Mutating an antibody Fv against the Alba protein

The target is Alba, a DNA/RNA-binding protein from Candidatus Heimdallarchaeota. The antibody's site spans helical surface, an adjoining loop and strand, and the end of the target chain.

Target sequence: MKPKPVSREQSHIIYIGKKPTISYVLVAITIINKNNKCSIQARGRQISKAVDIAEITRRKFLQDNIEVDKVIIGSEELPSDIEGRGPKTVSTIEIILLKQ

Starting Fv: VH: QVQLVQSGAEVKKPGASVKVSCKASGYNFLYGNIHWVRQAPGQGLEWMGRIRLVDGETKYAPRLQDRVTMTRDTSTSTVYMELSSLRSEDTAVYYCARKVIKGIGYEYVWGQGTTVTVSS VL: DVVMTQSPLSLPVTLGQPASISCKSSQSIVGRSGITDLNWFQQRPGQSPRRLIYKVSNRDSGVPDRFSGSGSGTDFTLKISRVEAEDVGVYYCMQRKNGRWTFGQGTRLEIK

Antibody residues carry H: for the heavy chain or L: for the light chain and are numbered sequentially along each chain; unprefixed residues belong to the target. At the start, the heavy chain covers target Arg59 through Asp64, while the light chain reaches Asp64, Glu67, Leu98 and Gln100.

All structures and binding effects described here are predicted by computation, and none is measured in a laboratory. Each step mutates the reference, meaning the best design so far, and is compared with it.

Step 1. H:Tyr31Val + H:Lys99Ser is disfavored by the calculation. In the reference, H:Tyr31 rests against target Lys60 and Phe61, while H:Lys99 makes a salt bridge with Asp64 and a backbone hydrogen bond to Gln63. The variant cannot be placed reliably on the target. Losing the aromatic surface, the positive charge or both could be responsible.

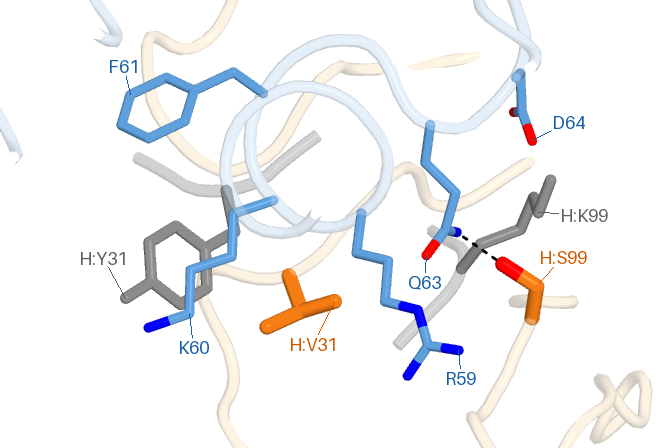
H:Tyr31Val + H:Lys99Ser, with old side chains in gray, new ones in orange, and target Arg59, Lys60, Phe61, Gln63 and Asp64 in blue. Each close-up shows one of several predicted models, with close polar atoms joined by dashes; the description keeps to bonds found in a majority of the models.

Step 2. The calculation disfavors H:Asn33Lys + H:Ile101Gln. H:Asn33 only grazes target Leu62, Gln63 and Asp64, whereas H:Ile101 lies against Arg59 and Lys60, whose long carbon stems can suit a nonpolar neighbor. No dependable arrangement emerges for the variant, so crowding by lysine and poorer packing by glutamine both remain possibilities.

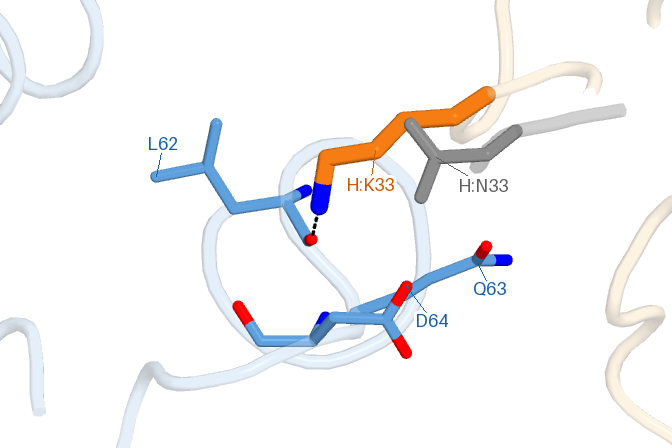
H:Asn33Lys beside target Leu62, Gln63 and Asp64.

Step 3. L:Arg32Lys is strongly disfavored. The arginine packs against target Leu98, and with lysine the predicted complex becomes uncertain. Both residues are positive, so arginine's longer reach or flat guanidinium group may matter, although this packing contact hardly explains so large an effect.

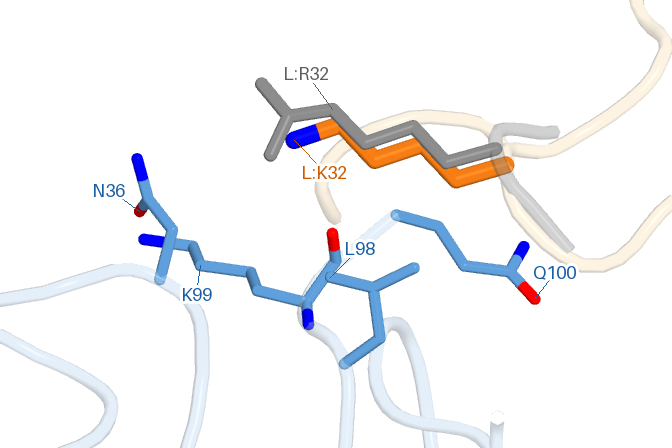
L:Arg32Lys laid onto the earlier design's pose, near target Asn36, Leu98, Lys99 and Gln100.

Step 4. H:Gly32His is heavily disfavored by the calculation. The glycine hydrogen-bonds, backbone to backbone, with target Lys60 and Phe61. Such a close approach between main chains probably leaves little room for a histidine ring, and the variant has no trustworthy placement.

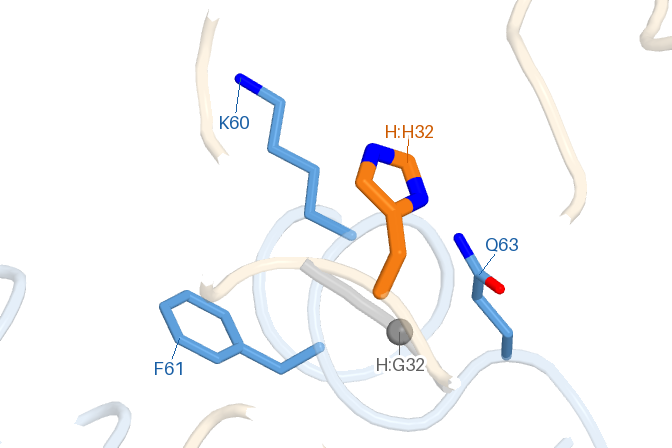
H:Gly32His overlaid on the earlier design's pose, with target Lys60, Phe61 and Gln63.

Step 5. H:Ile104Pro is favored and enters the reference. Isoleucine makes a backbone hydrogen bond to target Arg59, which proline only brushes in this model. Elsewhere, L:Ser33 gains a hydrogen bond to Asp69 and a backbone one to Gln100. Proline restricts backbone rotation, so the benefit may come from shaping the third heavy-chain loop.

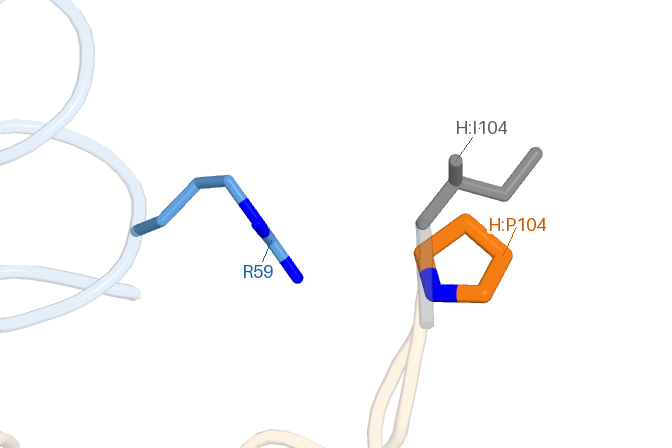
H:Ile104Pro next to target Arg59.

Step 6. The calculation disfavors L:Asn98Phe. Both side chains merely skim target Asn65 and Gln100, so the ring finds no substantial packing among these polar neighbors. L:Arg32 gains a backbone hydrogen bond to Gln100 while L:Ser33 loses its bond to Asp69, an exchange that does not clearly explain the result.

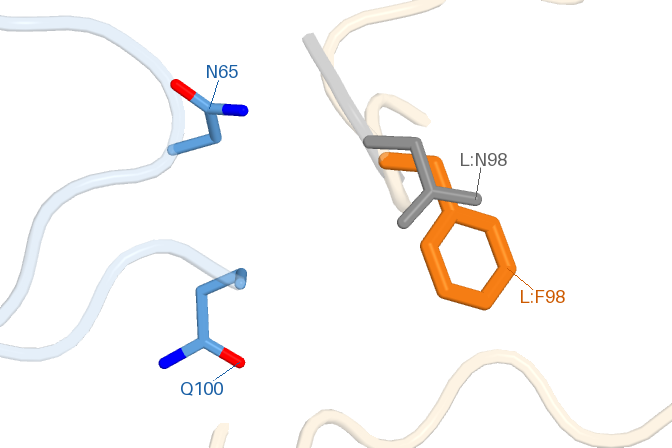
L:Asn98Phe with target Asn65 and Gln100.

Step 7. L:Ile35Ala comes out disfavored. Isoleucine sits against target Glu67, whereas the much shorter alanine makes only glancing contact with Gln100. L:Ser33 also loses its bond to Asp69 and its backbone bond to Gln100. The bulk of isoleucine plausibly helps seat this light-chain loop on the target strand.

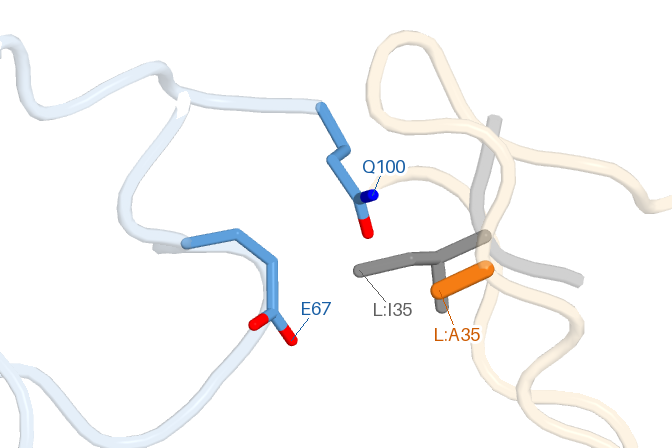
L:Ile35Ala near target Glu67 and Gln100.

Step 8. H:Ile101Leu + L:Arg32Met is disfavored by the calculation. Leucine preserves the packing against target Arg59 and Lys60, and methionine keeps the Leu98 contact while adding a backbone hydrogen bond to Gln100. However, L:Ser33 gives up its bond to Asp69 and its backbone bond to Gln100. The light-chain loop may shift, but neither mutation can be singled out.

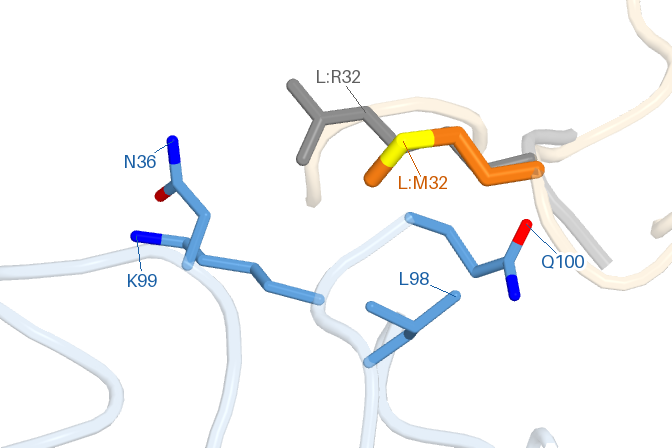
L:Arg32Met among target Asn36, Leu98, Lys99 and Gln100.

Step 9. The calculation favors L:Trp101Tyr, which is carried forward. Tryptophan has no consistent target contact, but tyrosine hydrogen-bonds to Asp64, a natural pairing of hydroxyl and carboxylate. L:Arg96 also gains packing against Asp64 and a bond to its backbone. These gains seem to outweigh several costs: L:Asp37 brings a negative charge near Asp64, H:Asn33 loses a bond to the Leu62 backbone, and L:Ser33 loses the bonds acquired in step 5. Losing those serine bonds therefore does not by itself decide an outcome.

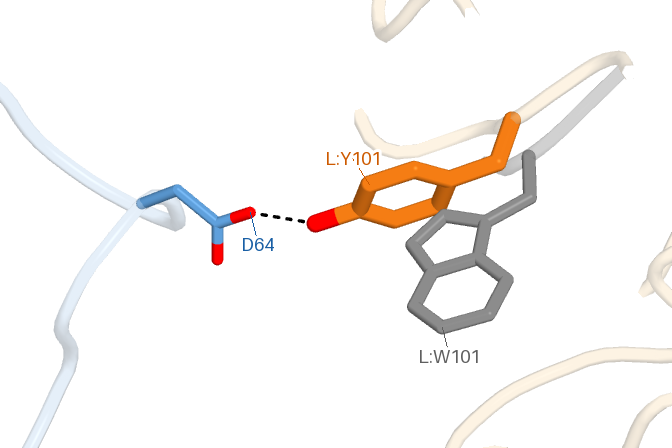
L:Trp101Tyr beside target Asp64.

Step 10. L:Arg96Tyr + L:Asn98Phe is neither favored nor disfavored, so the reference stays. L:Arg96 bonds to the target Asp64 backbone and leans on Gln100; tyrosine instead packs against Asp64 and Asn65 and hydrogen-bonds to Asn65. L:Phe98 lacks the asparagine's main-chain bond with Gln100, while L:Tyr101 gains packing against Asp64. The gains and losses may roughly cancel.

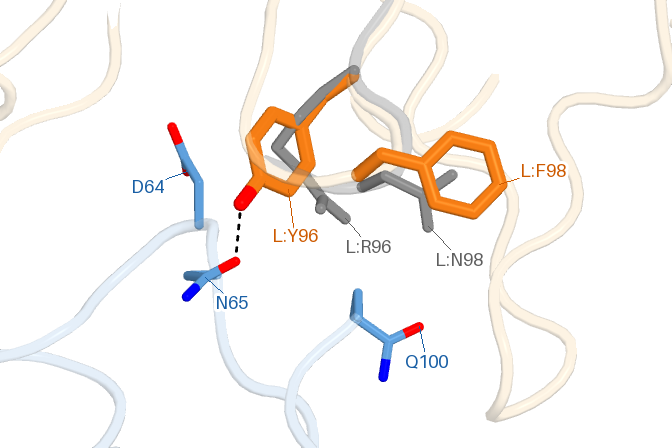
L:Arg96Tyr + L:Asn98Phe with target Asp64, Asn65 and Gln100.

Step 11. H:Gly32Leu + L:Tyr101Phe is strongly disfavored. Leucine adds bulk where glycine meets the backbone of target Lys60 and Phe61, and phenylalanine lacks the hydroxyl that bonds to Asp64. Either could do harm, and the variant's structure is too uncertain to separate them.

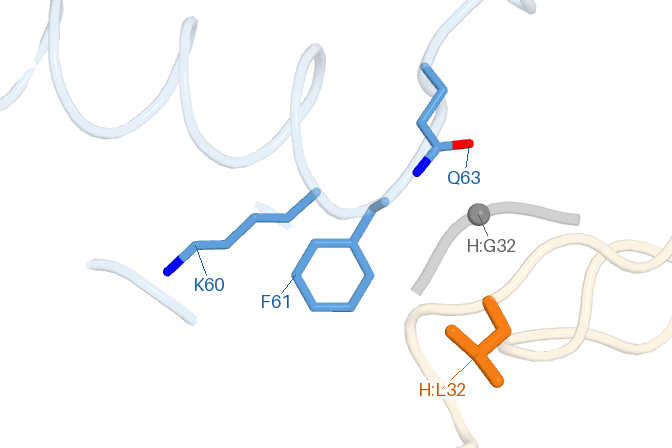
H:Gly32Leu laid onto the earlier design's pose, beside target Lys60, Phe61 and Gln63.

Step 12. The calculation disfavors H:Gly32Ile by a wide margin. The glycine's backbone pairing with target Lys60 and Phe61 gives way to a poorly defined complex. As in step 4, this position alone is changed, supporting the inference that a bulky side chain, aromatic or aliphatic, does not fit.

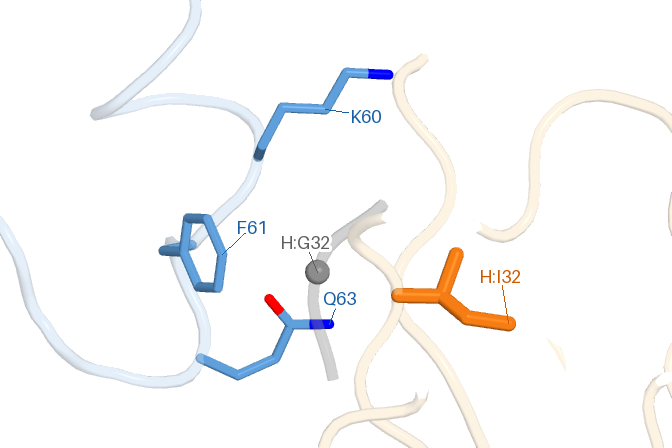
H:Gly32Ile near target Lys60, Phe61 and Gln63.

Step 13. H:Glu57Ile + H:Tyr106Glu is favored, and both mutations join the reference. At H:57, a faint contact with target Lys99 becomes a faint one with Asn33. H:Tyr106 bonds to the Arg59 backbone and packs against Gln63, whereas glutamate holds no steady contact. Elsewhere, hydrogen bonds form from H:Asn33 to the Leu62 backbone, from the L:Arg32 backbone to Gln100, and from L:Ser33 to Asp69. Packing is lost between H:Ile101 and Lys60 and between L:Arg96 and Gln100. The benefit appears indirect and cannot be assigned to either mutation.

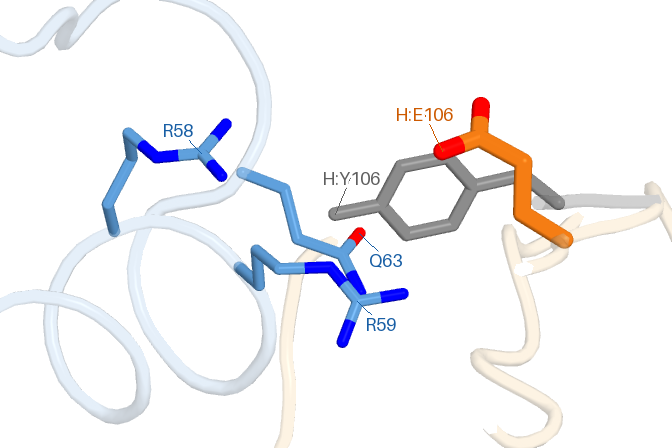
H:Tyr106Glu with target Arg58, Arg59 and Gln63.

Step 14. H:Asn33Ser + L:Asn98Asp is disfavored by the calculation. H:Asn33 hydrogen-bonds to the target Leu62 backbone, while the shorter serine only grazes Gln63. L:98 stays marginal to the interface but becomes negative near Gln100, and L:Ser33 loses its bond to Asp69 and its backbone bond to Gln100. Shorter reach or added charge could each contribute.

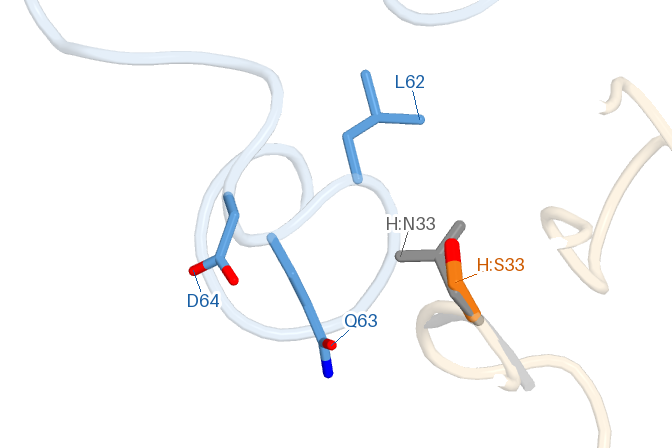
H:Asn33Ser beside target Leu62, Gln63 and Asp64.

Step 15. With H:Val54Phe, the calculation shows no real preference, and valine is kept. Valine already packs against target Ile29 and Phe61, and phenylalanine extends this hydrophobic contact to Leu26. H:Gly105 gains a backbone bond to Arg59, and L:Arg96 a salt bridge with Glu67. The patch seems to accept either size; extra contacts need not improve predicted binding.

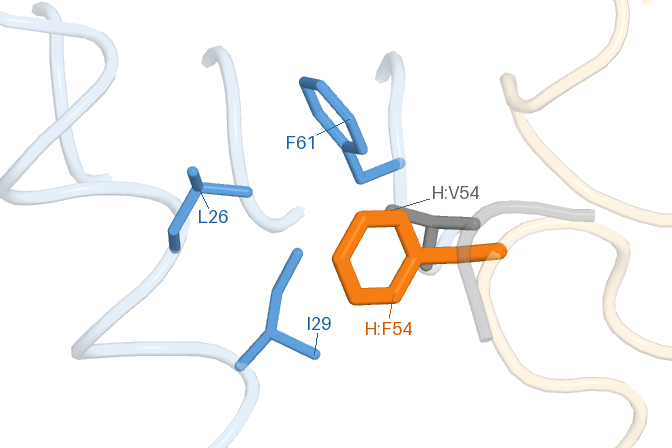
H:Val54Phe against target Leu26, Ile29 and Phe61.

Step 16. L:Arg96Phe comes out about even and is not retained. Arginine hydrogen-bonds to target Asn65 and the Asp64 backbone, whereas phenylalanine packs against both residues. H:Asn33 loses its bond to the Leu62 backbone. Together with step 10, this suggests that aromatic packing can stand in for polar contacts at L:96.

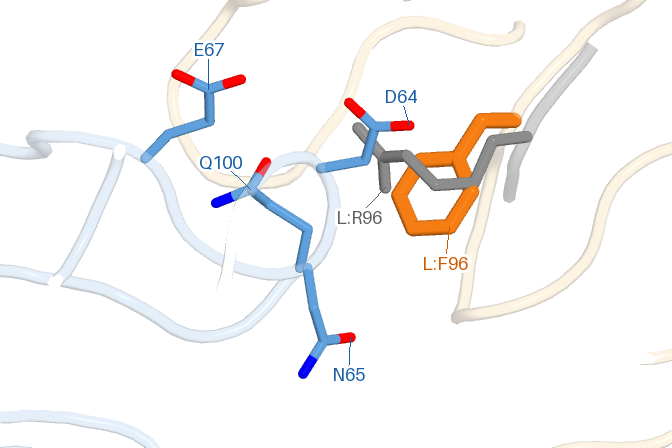
L:Arg96Phe among target Asp64, Asn65, Glu67 and Gln100.

Step 17. The calculation disfavors H:Lys99Trp. Tryptophan keeps the backbone bond and packing with target Gln63 but cannot form the salt bridge with Asp64, which is probably the main cost. Bonds from H:Gly103 to Arg59 and from L:Arg96 to Asn65 also disappear, and H:Lys59 approaches the likewise positive target Lys99. A new salt bridge between H:Glu106 and Arg59 apparently does not compensate.

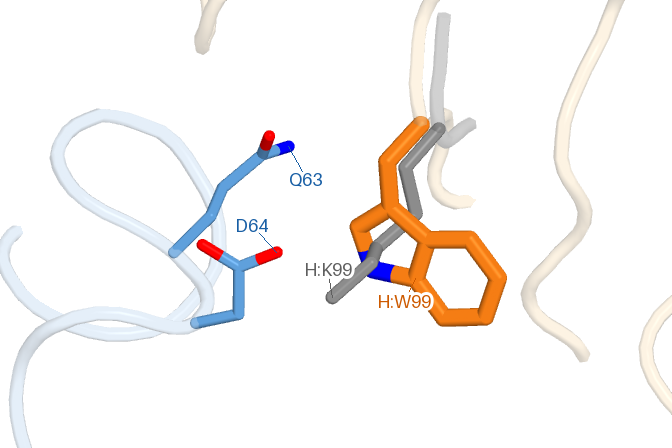
H:Lys99Trp next to target Gln63 and Asp64.

Step 18. H:Arg52Phe + H:Lys99Asn is strongly disfavored. H:Phe52 keeps the packing against target Leu62 and adds Asn65, but forfeits arginine's hydrogen bond to target Asn33. H:Asn99 bonds to Gln63 yet has no charge to pair with Asp64. H:Asn33 and L:Ser33 lose hydrogen bonds as well. Removing both polar anchors may explain the large effect, though their shares are unknown.

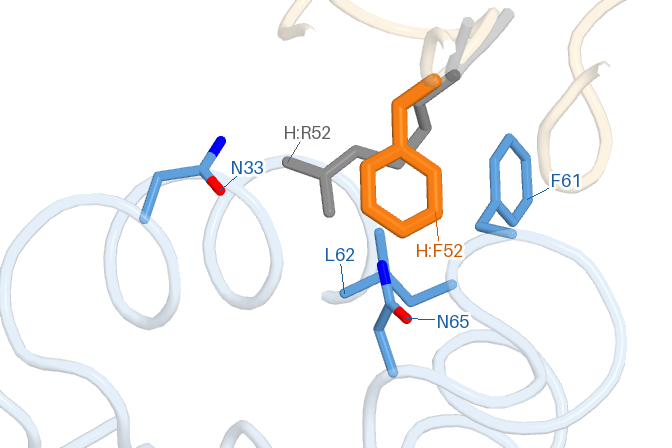
H:Arg52Phe with target Asn33, Phe61, Leu62 and Asn65.

The best design overall is the reference from step 13, carrying H:Glu57Ile + H:Ile104Pro + H:Tyr106Glu + L:Trp101Tyr. The calculation strongly favors it over the start and predicts its interface with confidence.

Final Fv: VH: QVQLVQSGAEVKKPGASVKVSCKASGYNFLYGNIHWVRQAPGQGLEWMGRIRLVDGITKYAPRLQDRVTMTRDTSTSTVYMELSSLRSEDTAVYYCARKVIKGPGEEYVWGQGTTVTVSS VL: DVVMTQSPLSLPVTLGQPASISCKSSQSIVGRSGITDLNWFQQRPGQSPRRLIYKVSNRDSGVPDRFSGSGSGTDFTLKISRVEAEDVGVYYCMQRKNGRYTFGQGTRLEIK

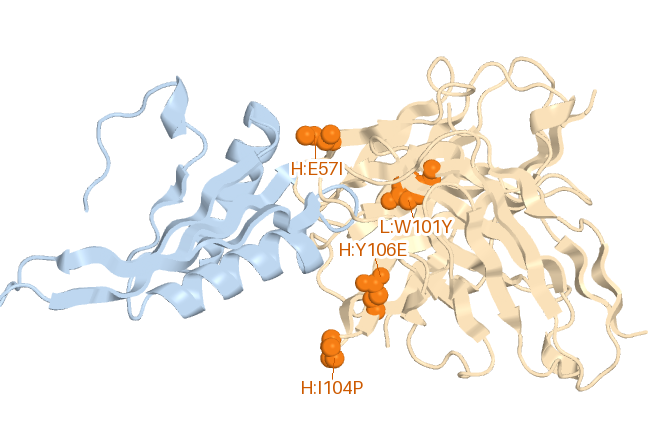
The whole final complex, with the target in pale blue, the antibody in pale orange and the side chains that differ from the start as orange spheres.

Against Alba, the predictions favor a binder that surrounds target Asp64 with a positive charge and hydrogen-bond donors, here H:Lys99, H:His35 and L:Tyr101. Along the preceding helix, they favor glycine at H:32 for backbone pairing with Lys60 and Phe61, and proline at H:104, whose backbone bonds to Arg59 in the final model. H:Tyr31 and H:Ile101 supply packing, while H:Asn33 and H:Arg52 bond to the Leu62 backbone and target Asn33 respectively, though none of these four is tested alone.

On the light-chain side, the predictions favor arginine at L:32 against Leu98 and a substantial nonpolar side chain at L:35 against Glu67, with L:Ser33 bonding to Asp69 and Gln100. There is latitude at H:54, which takes valine or phenylalanine, and at L:96, which takes arginine or an aromatic ring. H:Ile57 and H:Glu106 are supported only as a pair.

The changes to avoid, according to the calculation, are adding bulk at H:32, removing the positive charge at H:99, trimming L:35 to alanine, and treating lysine as interchangeable with arginine at L:32.